The target is a phasin family protein from Desulfofervidus auxilii.

Target sequence: MKTVELWSRIKETFYKATEAIVEKTQKVAEKAKESTEKTKYKVEVKKLELNIAKKFAELGNKVYELHLKKGEENPLNQEEVKQILEEITNLDRELAQTQAVLEKKIEEEKKAMEQPAS

Starting binder sequence: SELKKEIRKAEAAIAAIRQAQRNKGYVGQALERAGGDRNPKLRRLQRILKRSTRVLKELLAQVKRILRDLQRALRRERRQ

A model of the two together, with the target as the first chain:
């Protein structure tokens, strides 16, 4: 299988996995009667995790091509590789921020259930 | 049949996920060669990579369960 065709299949697989995970997360949330906002942040966390995994697969394809096919000894010094690494770092930062918001929503819902407004 | 098409899609997805796992292995090797845990930026990337490896492992397991279920369904269809 050619590298371009394999990468195209990897991208399609991550897209379909994202759709499936979003649907599953929403169905589980409906059964548990979770709030729409909590479900929204759970979905976003899953999307970010999958996007990070996709970016690492993309990076690995570039590293393989540069190092093993083109003989580049230091593939991480290439500008396009550095750009993907920066994207991964930014996605991880966004994931941490989204997880913090989700944790805050969970705590807010716990307080609402324990001390309902009058 | 529609089941055979879905089986081929699941098999292709498994192959793609396994290639993504190999791709991450190349990144891990490159990060270690570039300085590994001696560079704070590379150490953070190594931690992110480790977490993301679990995501792929879970995804692979999920697709394998889907494939198994599709294969069982195909065997039932063939008995009819």
């Amino acid at each position: 299988m050619k590298t371009v065709e394999l990468w195209s299949r990897i991208k399609e697989t991550f897209y379909k996995a994202t759709e499936a995970i979003v649907e599953k997360t929403q169905k589980v949330a409906e059964k548990a009667k979770e709030s729409t906002e909590k479900t929204k942040y759970k979905v976003e966390v899953k999307k970010l995790e999958l996007n990070i995994a996709k970016k690492f697969a993309e990076l690995g394809n570039k590293v393989y091509e540069l190092h093993l096919k083109k003989g580049e000894e230091n593939p991480l010094n290439q500008e396009e590789v550095k750009q993907i690494l920066e994207e991964i770092t930014n996605l991880d930062r966004e994931l941490a921020q989204t997880q913090a918001v989700l944790e805050k929503k969970i705590e807010e819902e716990k307080k609402a259930m324990e001390q309902p407004a009058s | 049949s529609e089941l055979k098409k879905e089986i081929r899609k699941a098999e292709a997805a498994i192959a793609a996920i396994r290639q993504a796992q190999r791709n991450k292995g190349y990144v891990g090797q490159a990060l270690e060669r570039a300085g590994g845990d001696r560079n704070p930026k590379l150490r953070r990337l190594q931690r992110i990579l480790k977490r993301s490896t679990r995501v792929l492992k879970e995804l692979l397991a999920q697709v394998k369960r889907i494939l198994r279920d599709l294969q069982r369904a195909l065997r039932r269809e063939r008995r009819q």

All structures and binding outcomes here are computational predictions, and none has been measured.

## Trial 1

The starting binder, the current lead for now, receives I48->R/T53->Q/E58->D. Its I48, in helix 2, packs against target F56, I88 and D92, while T53 and E58 have no consistent partners. Predicted binding is greatly reduced. The complex cannot be modelled with confidence, but a charge beside hydrophobic F56 and I88 is a plausible cause.

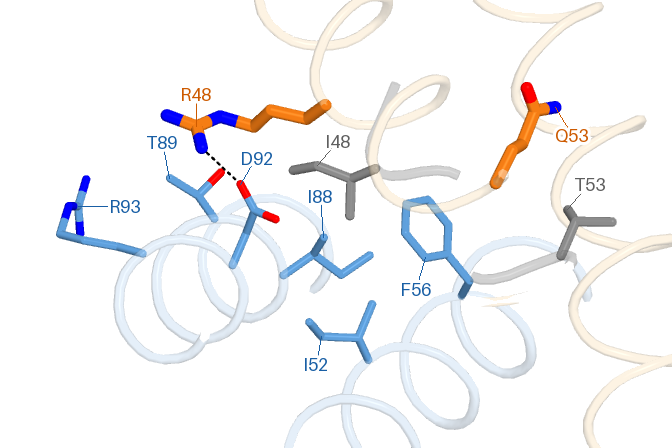
I48->R and T53->Q near target F56, I88 and D92, with old side chains gray, new ones orange and target residues blue. These views use one predicted model apiece and draw its polar contacts as dashes; the text goes by what most predictions agree on, which may be fewer bonds.

## Trial 2

In R38->E/L45->I, binder loop residue R38 has no lasting target contact, and L45 in helix 2 rests on target L85. The pair is expected to enhance affinity and becomes the current lead. I45 reaches target F56 and I88 as well as L85, while E38 stays off the interface. Isoleucine's branching may fit this hydrophobic patch better, though neither swap is tested alone.

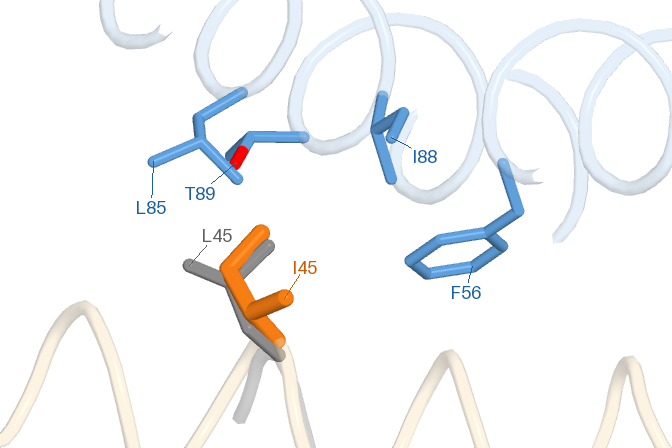
L45->I with target F56, L85, I88 and T89.

## Trial 3

A16->G/E58->A removes a helix 1 methyl group lying against target I10, T13 and F14, and shortens the unengaged binder E58. Predicted binding is essentially unchanged, so the lead stays. G16 only grazes the target and A58 finds no partner, suggesting that the methyl contributes little.

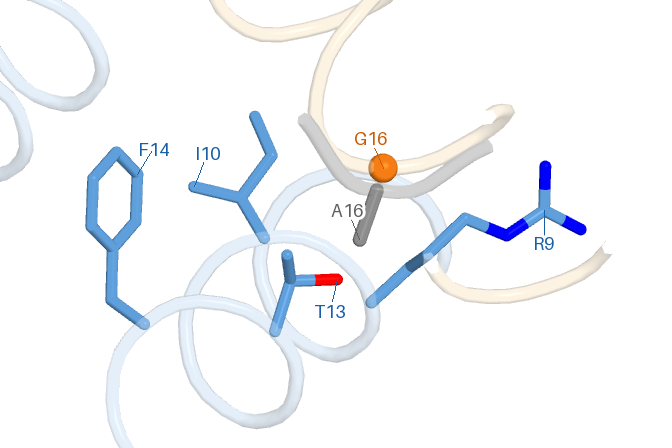
A16->G with target R9, I10, T13 and F14.

## Trial 4

Both swaps in A12->N/N23->I lie in helix 1. Binder A12 skims target T13, while N23 hydrogen-bonds to the backbone of target A57 and packs against A57 and G60. Predicted binding falls sharply. N12 settles against T13, and I23 adds target W7 but cannot make the hydrogen bond. Extra hydrophobic contact may be a poor substitute for that polar anchor.

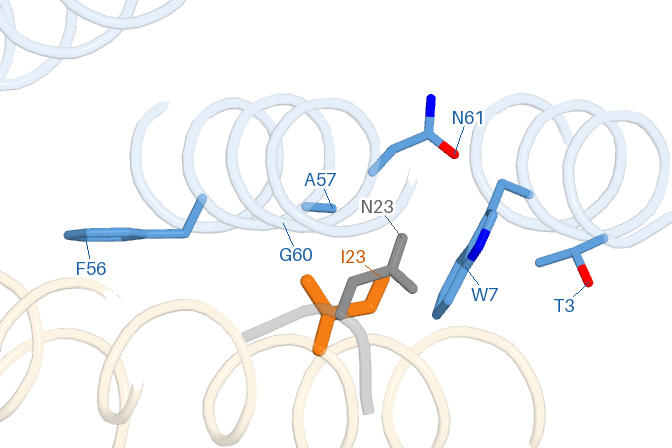
N23->I with target W7, A57, G60 and N61.

## Trial 5

Next comes K24->A/G36->A/R65->Q. Binder K24, in helix 1, lies against target F56, whereas loop residue G36 and helix 2 residue R65 make no regular contact. Predicted binding is improved, and all three swaps pass into the current lead. A24 only brushes F56, A36 and Q65 remain uninvolved, and binder L59 gains target F14. Removing a charge beside an aromatic ring may help, but the credit cannot be divided.

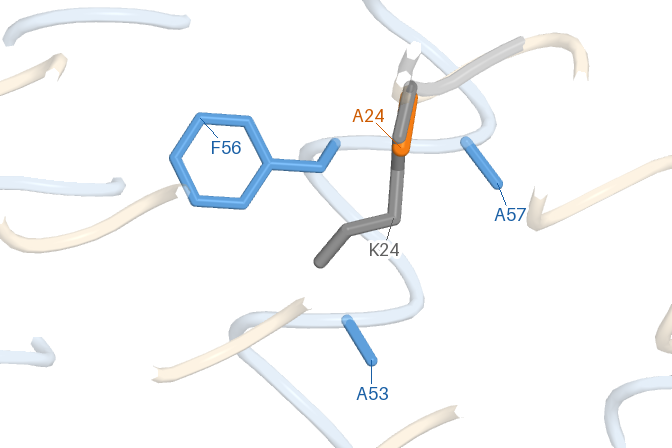
K24->A with target A53, F56 and A57.

## Trial 6

Before I17->W/Y26->H/I66->G, binder I17 contacts target F14, Y26 contacts target G60 and Y64, and I66 skims target I21. The swaps leave predicted binding about level. W17 spreads over F14, A17, T18 and I21, and H26 keeps the tyrosine's partners. G66 loses touch, and binder L59 and Q62 lose F14 and I21 respectively, so gains and losses may cancel.

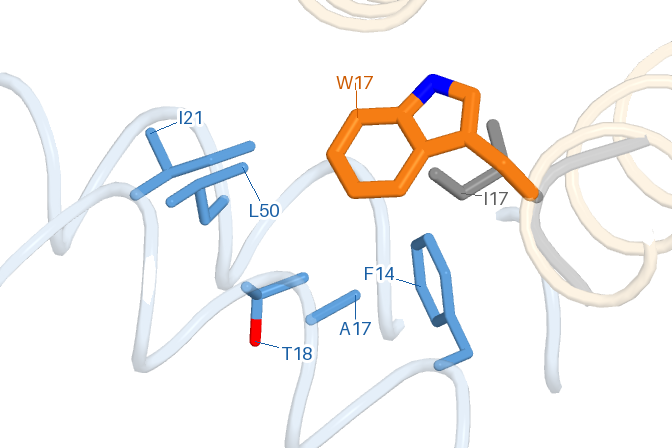
I17->W with target F14, A17, T18 and I21.

## Trial 7

A12->R/A24->L/Q62->I enlarges two binder alanines that lightly touch target T13 and F56 respectively, and replaces a helix 2 glutamine resting on target I21. No clear change in affinity is predicted. R12 still only skims T13, L24 packs against target F56 and A57, and I62 against target I21 and K24. More contact evidently need not improve a design.

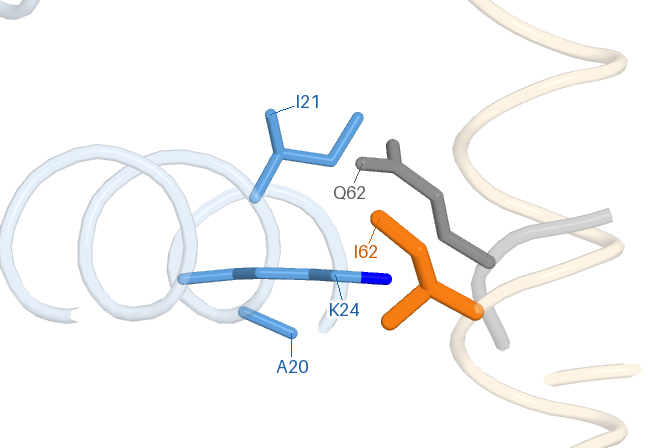
Q62->I with target A20, I21 and K24.

## Trial 8

I17->T/Y26->W/R33->Q alters helix 1 residues that meet target F14, G60 with Y64, and H67, respectively. Predicted binding holds steady. T17 keeps F14, W26 keeps Y64 while trading G60 for target T3, and Q33 lets go of H67. Binder position 26 seems to accept various aromatic rings, and the H67 contact looks dispensable.

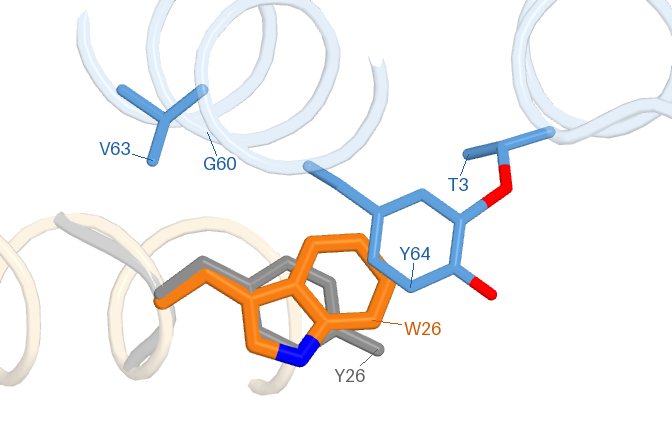
Y26->W with target T3, G60, V63 and Y64.

## Trial 9

In A13->S/L42->I/L49->V, binder A13 grazes target T13 and A17, L42 grazes target L76 and L85, and L49 in helix 2 leans on target F56. A large loss of affinity is expected. S13 packs against T13, I42 disengages and V49 retains F56, while binder I17, Q19 and Y26 each lose a partner. The shorter valine may change how the binder sits, though the other swaps could contribute.

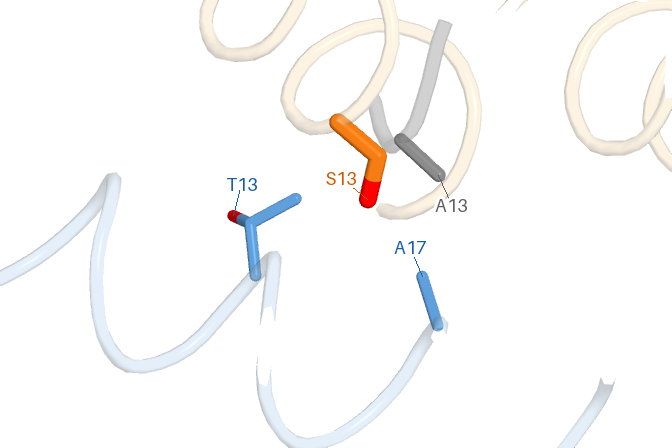
A13->S with target T13 and A17.

## Trial 10

I17->V/Q19->D/I48->M changes binder residues touching target F14, W7 with I10, and the F56, I88 and D92 patch, respectively. Predicted binding is reduced. V17 only brushes target T13, D19 shifts to target L6, and M48 keeps its patch while adding T89. Aspartate may suit the hydrophobic W7 region poorly, or flexible methionine may fit less snugly than isoleucine.

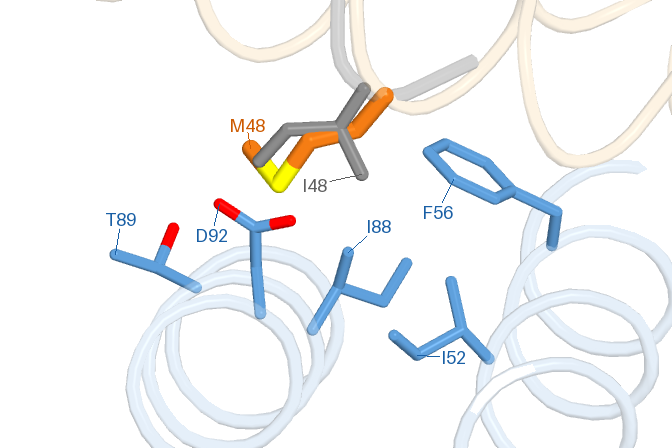
I48->M with target F56, I88, T89 and D92.

## Trial 11

I17->V/A20->G trims two helix 1 residues that both touch target F14, with A20 also meeting target W7. Predicted binding is about the same. V17 holds F14, and G20 lightly touches W7, F14 and A57. Since valine is tolerated here, the previous trial's loss more likely comes from Q19->D or I48->M.

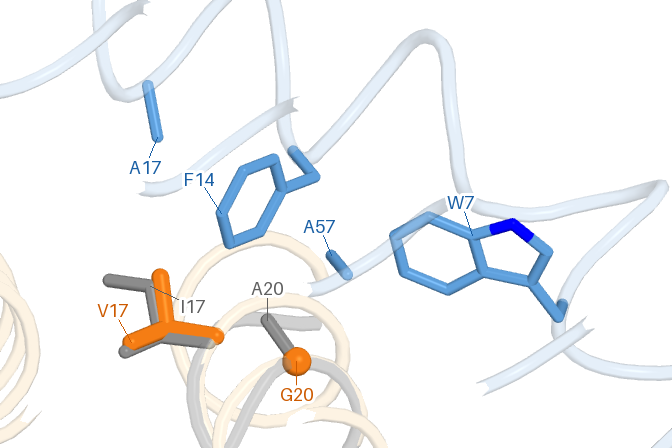
A20->G and I17->V with target W7, F14, A17 and A57.

## Trial 12

I48->N/E58->D revisits binder I48, on target F56, I88 and D92, and binder E58, which in the current lead forms a salt bridge with target K46 near the like-charged E49. The pair is expected to reduce affinity. N48 loses I88, and the shorter D58 loses the bridge. Either could matter, although every replacement of I48 has accompanied a predicted loss.

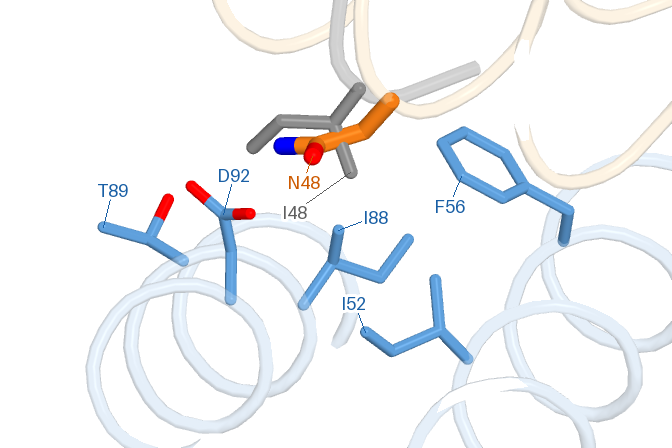
I48->N with target F56, I88 and D92.

## Trial 13

N23->D/Y26->P/R44->H replaces the binder's hydrogen-bond donor to target A57, its ring against target G60 and Y64, and an arginine on target T89 near R93. Predicted binding is much reduced. D23 bonds to target N61 instead, while P26 and H44 make only glancing contact. Aspartate cannot donate to a backbone carbonyl and proline tends to disrupt helices, so both are suspects.

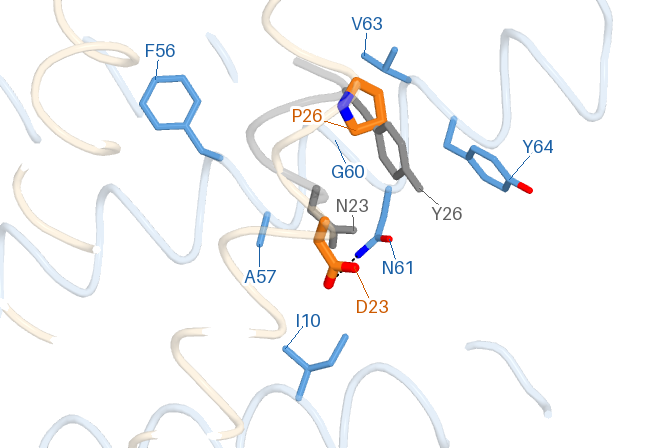
N23->D and Y26->P with target A57, G60, N61 and Y64.

## Trial 14

L49->V/V55->H alters helix 2, where binder L49 meets target F56 and V55 meets target E49. Affinity is predicted to drop steeply. V49 keeps F56, H55 only skims target E49 and L95, and helix 1 sheds the same contacts as in trial 9. The repeat points toward the shared valine, without isolating it.

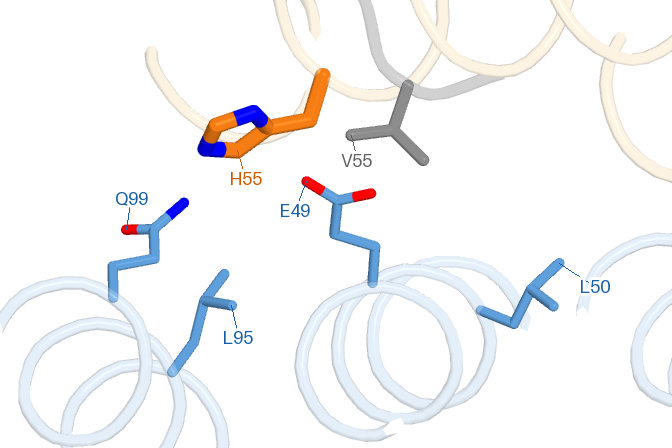
V55->H with target E49, L50, L95 and Q99.

## Trial 15

In A13->Q/L56->W, binder A13 lightly touches target T13 and A17, and L56 in helix 2 sits against target F14 and A53. Predicted binding is reduced. Q13 grazes T13 and W56 adds target A57, but binder A16 and I17 both lose F14. The bulky indole may nudge helix 1 off that ring.

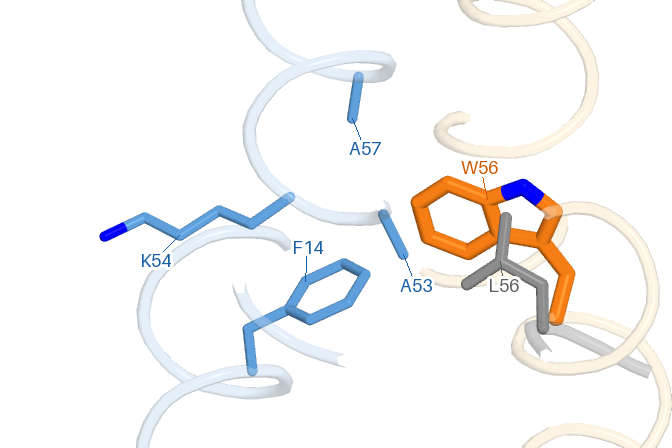
L56->W with target F14, A53 and A57.

## Trial 16

A12->Q/V27->L lengthens binder A12, at the edge of target T13, and V27, against target F56 and L59. Predicted binding is effectively unchanged. Both new residues keep the same partners, suggesting that position 12 is permissive and position 27 has room for a slightly larger hydrophobic group.

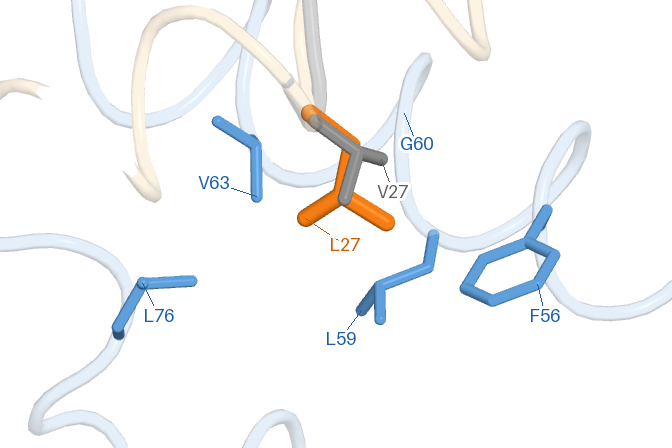
V27->L with target F56, L59, G60 and V63.

## Trial 17

A16->R/N23->M/L42->I changes a binder alanine on target T13 and F14, the asparagine bonded to target A57, and a leucine skimming target L76 and L85. This is expected to reduce affinity. R16 approaches target R9, M23 retains its packing without the hydrogen bond, and I42 grazes only L76. Charge repulsion and the missing bond are both plausible causes.

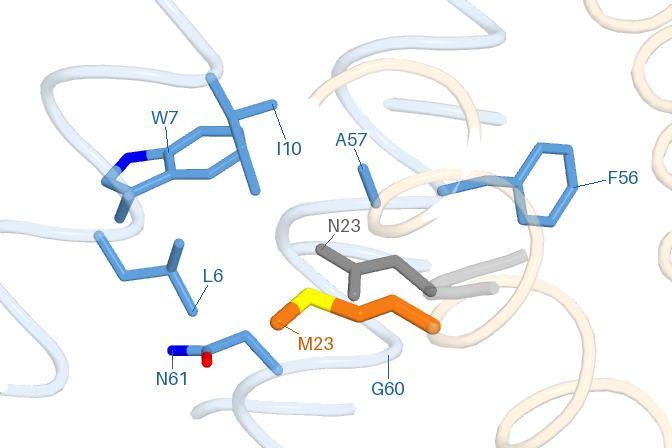
N23->M with target A57, G60 and N61.

## Trial 18

A13->L/A20->I enlarges binder alanines that respectively brush target T13 and A17 and pack against target W7 and F14. Predicted binding suffers a large reduction. L13 packs against F14 and A17 and I20 adds target A57, but binder L56 loses F14 and Q62 loses target I21. Since glycine is tolerated at position 20, crowding is a reasonable inference.

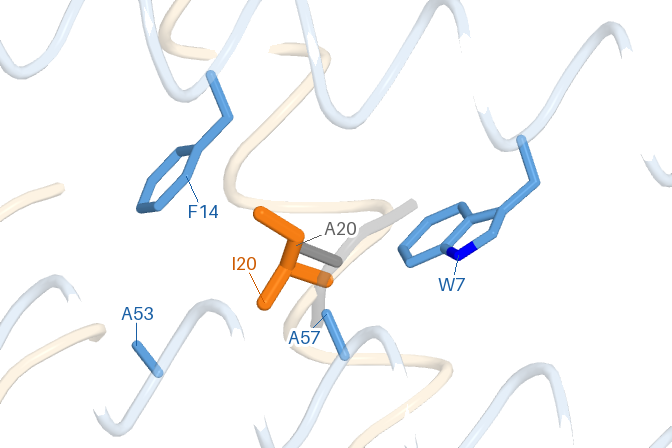
A20->I with target W7, F14, A53 and A57.

## Trial 19

Before Q19->I/S52->F/E58->Q, binder Q19 touches target W7 and I10, S52 sits against target F56, and E58 pairs with target K46. Predicted binding is strongly reduced. I19 trades W7 for L6, F52 contacts target I52, A53 and F56, and Q58 loses the salt bridge. A ring in place of serine may wedge the helices apart, though the other swaps could share responsibility.

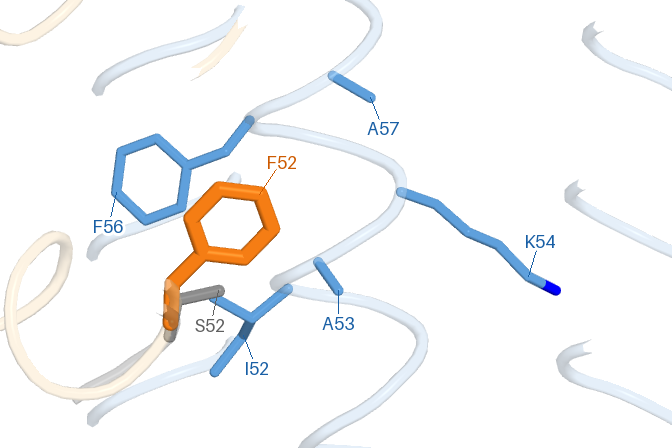
S52->F with target I52, A53 and F56.

## What the predictions favor

The best design is the lead from trial 5, carrying K24->A/G36->A/R38->E/L45->I/R65->Q. Its interface is modelled with confidence, and its predicted binding is greatly improved over the start.

Final binder sequence: SELKKEIRKAEAAIAAIRQAQRNAGYVGQALERAGADENPKLRRIQRILKRSTRVLKELLAQVKQILRDLQRALRRERRQ

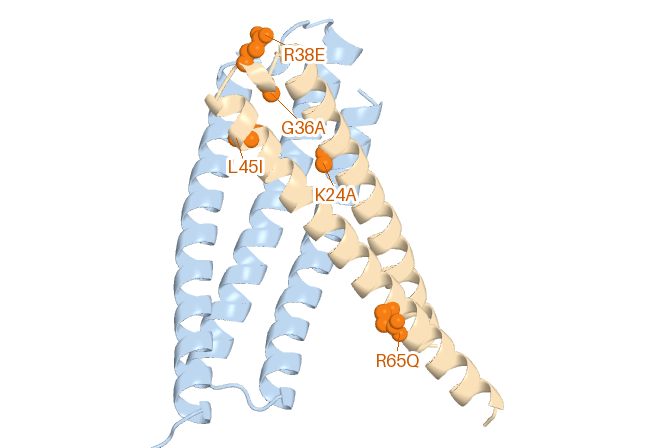
The final complex, with the target pale blue, the binder pale orange and side chains that differ from the start as orange spheres.

The predictions favor aliphatic side chains around target F56, L85 and I88: isoleucine at binder positions 45 and 48, leucine at 49, and valine or leucine at 27. Nearby, they favor alanine or leucine at 24 and a small serine at 52. Around target W7 and F14, they favor small residues at binder 13, 16 and 20, glutamine at 19 and leucine at 56, while 17 is permissive.

Binder N23 appears to supply a valuable hydrogen bond to the backbone of target A57, and position 26 suits an aromatic ring beside target Y64. The final design also pairs binder R51 with target D92 and binder E58 with target K46, though neither bridge is tested alone.

Because swaps come in groups, the cautions are inferences: avoid replacing binder N23 or I48, shortening L49, putting proline at 26, placing positive charge beside target R9, or adding bulk at binder positions 13, 20, 52 and 56.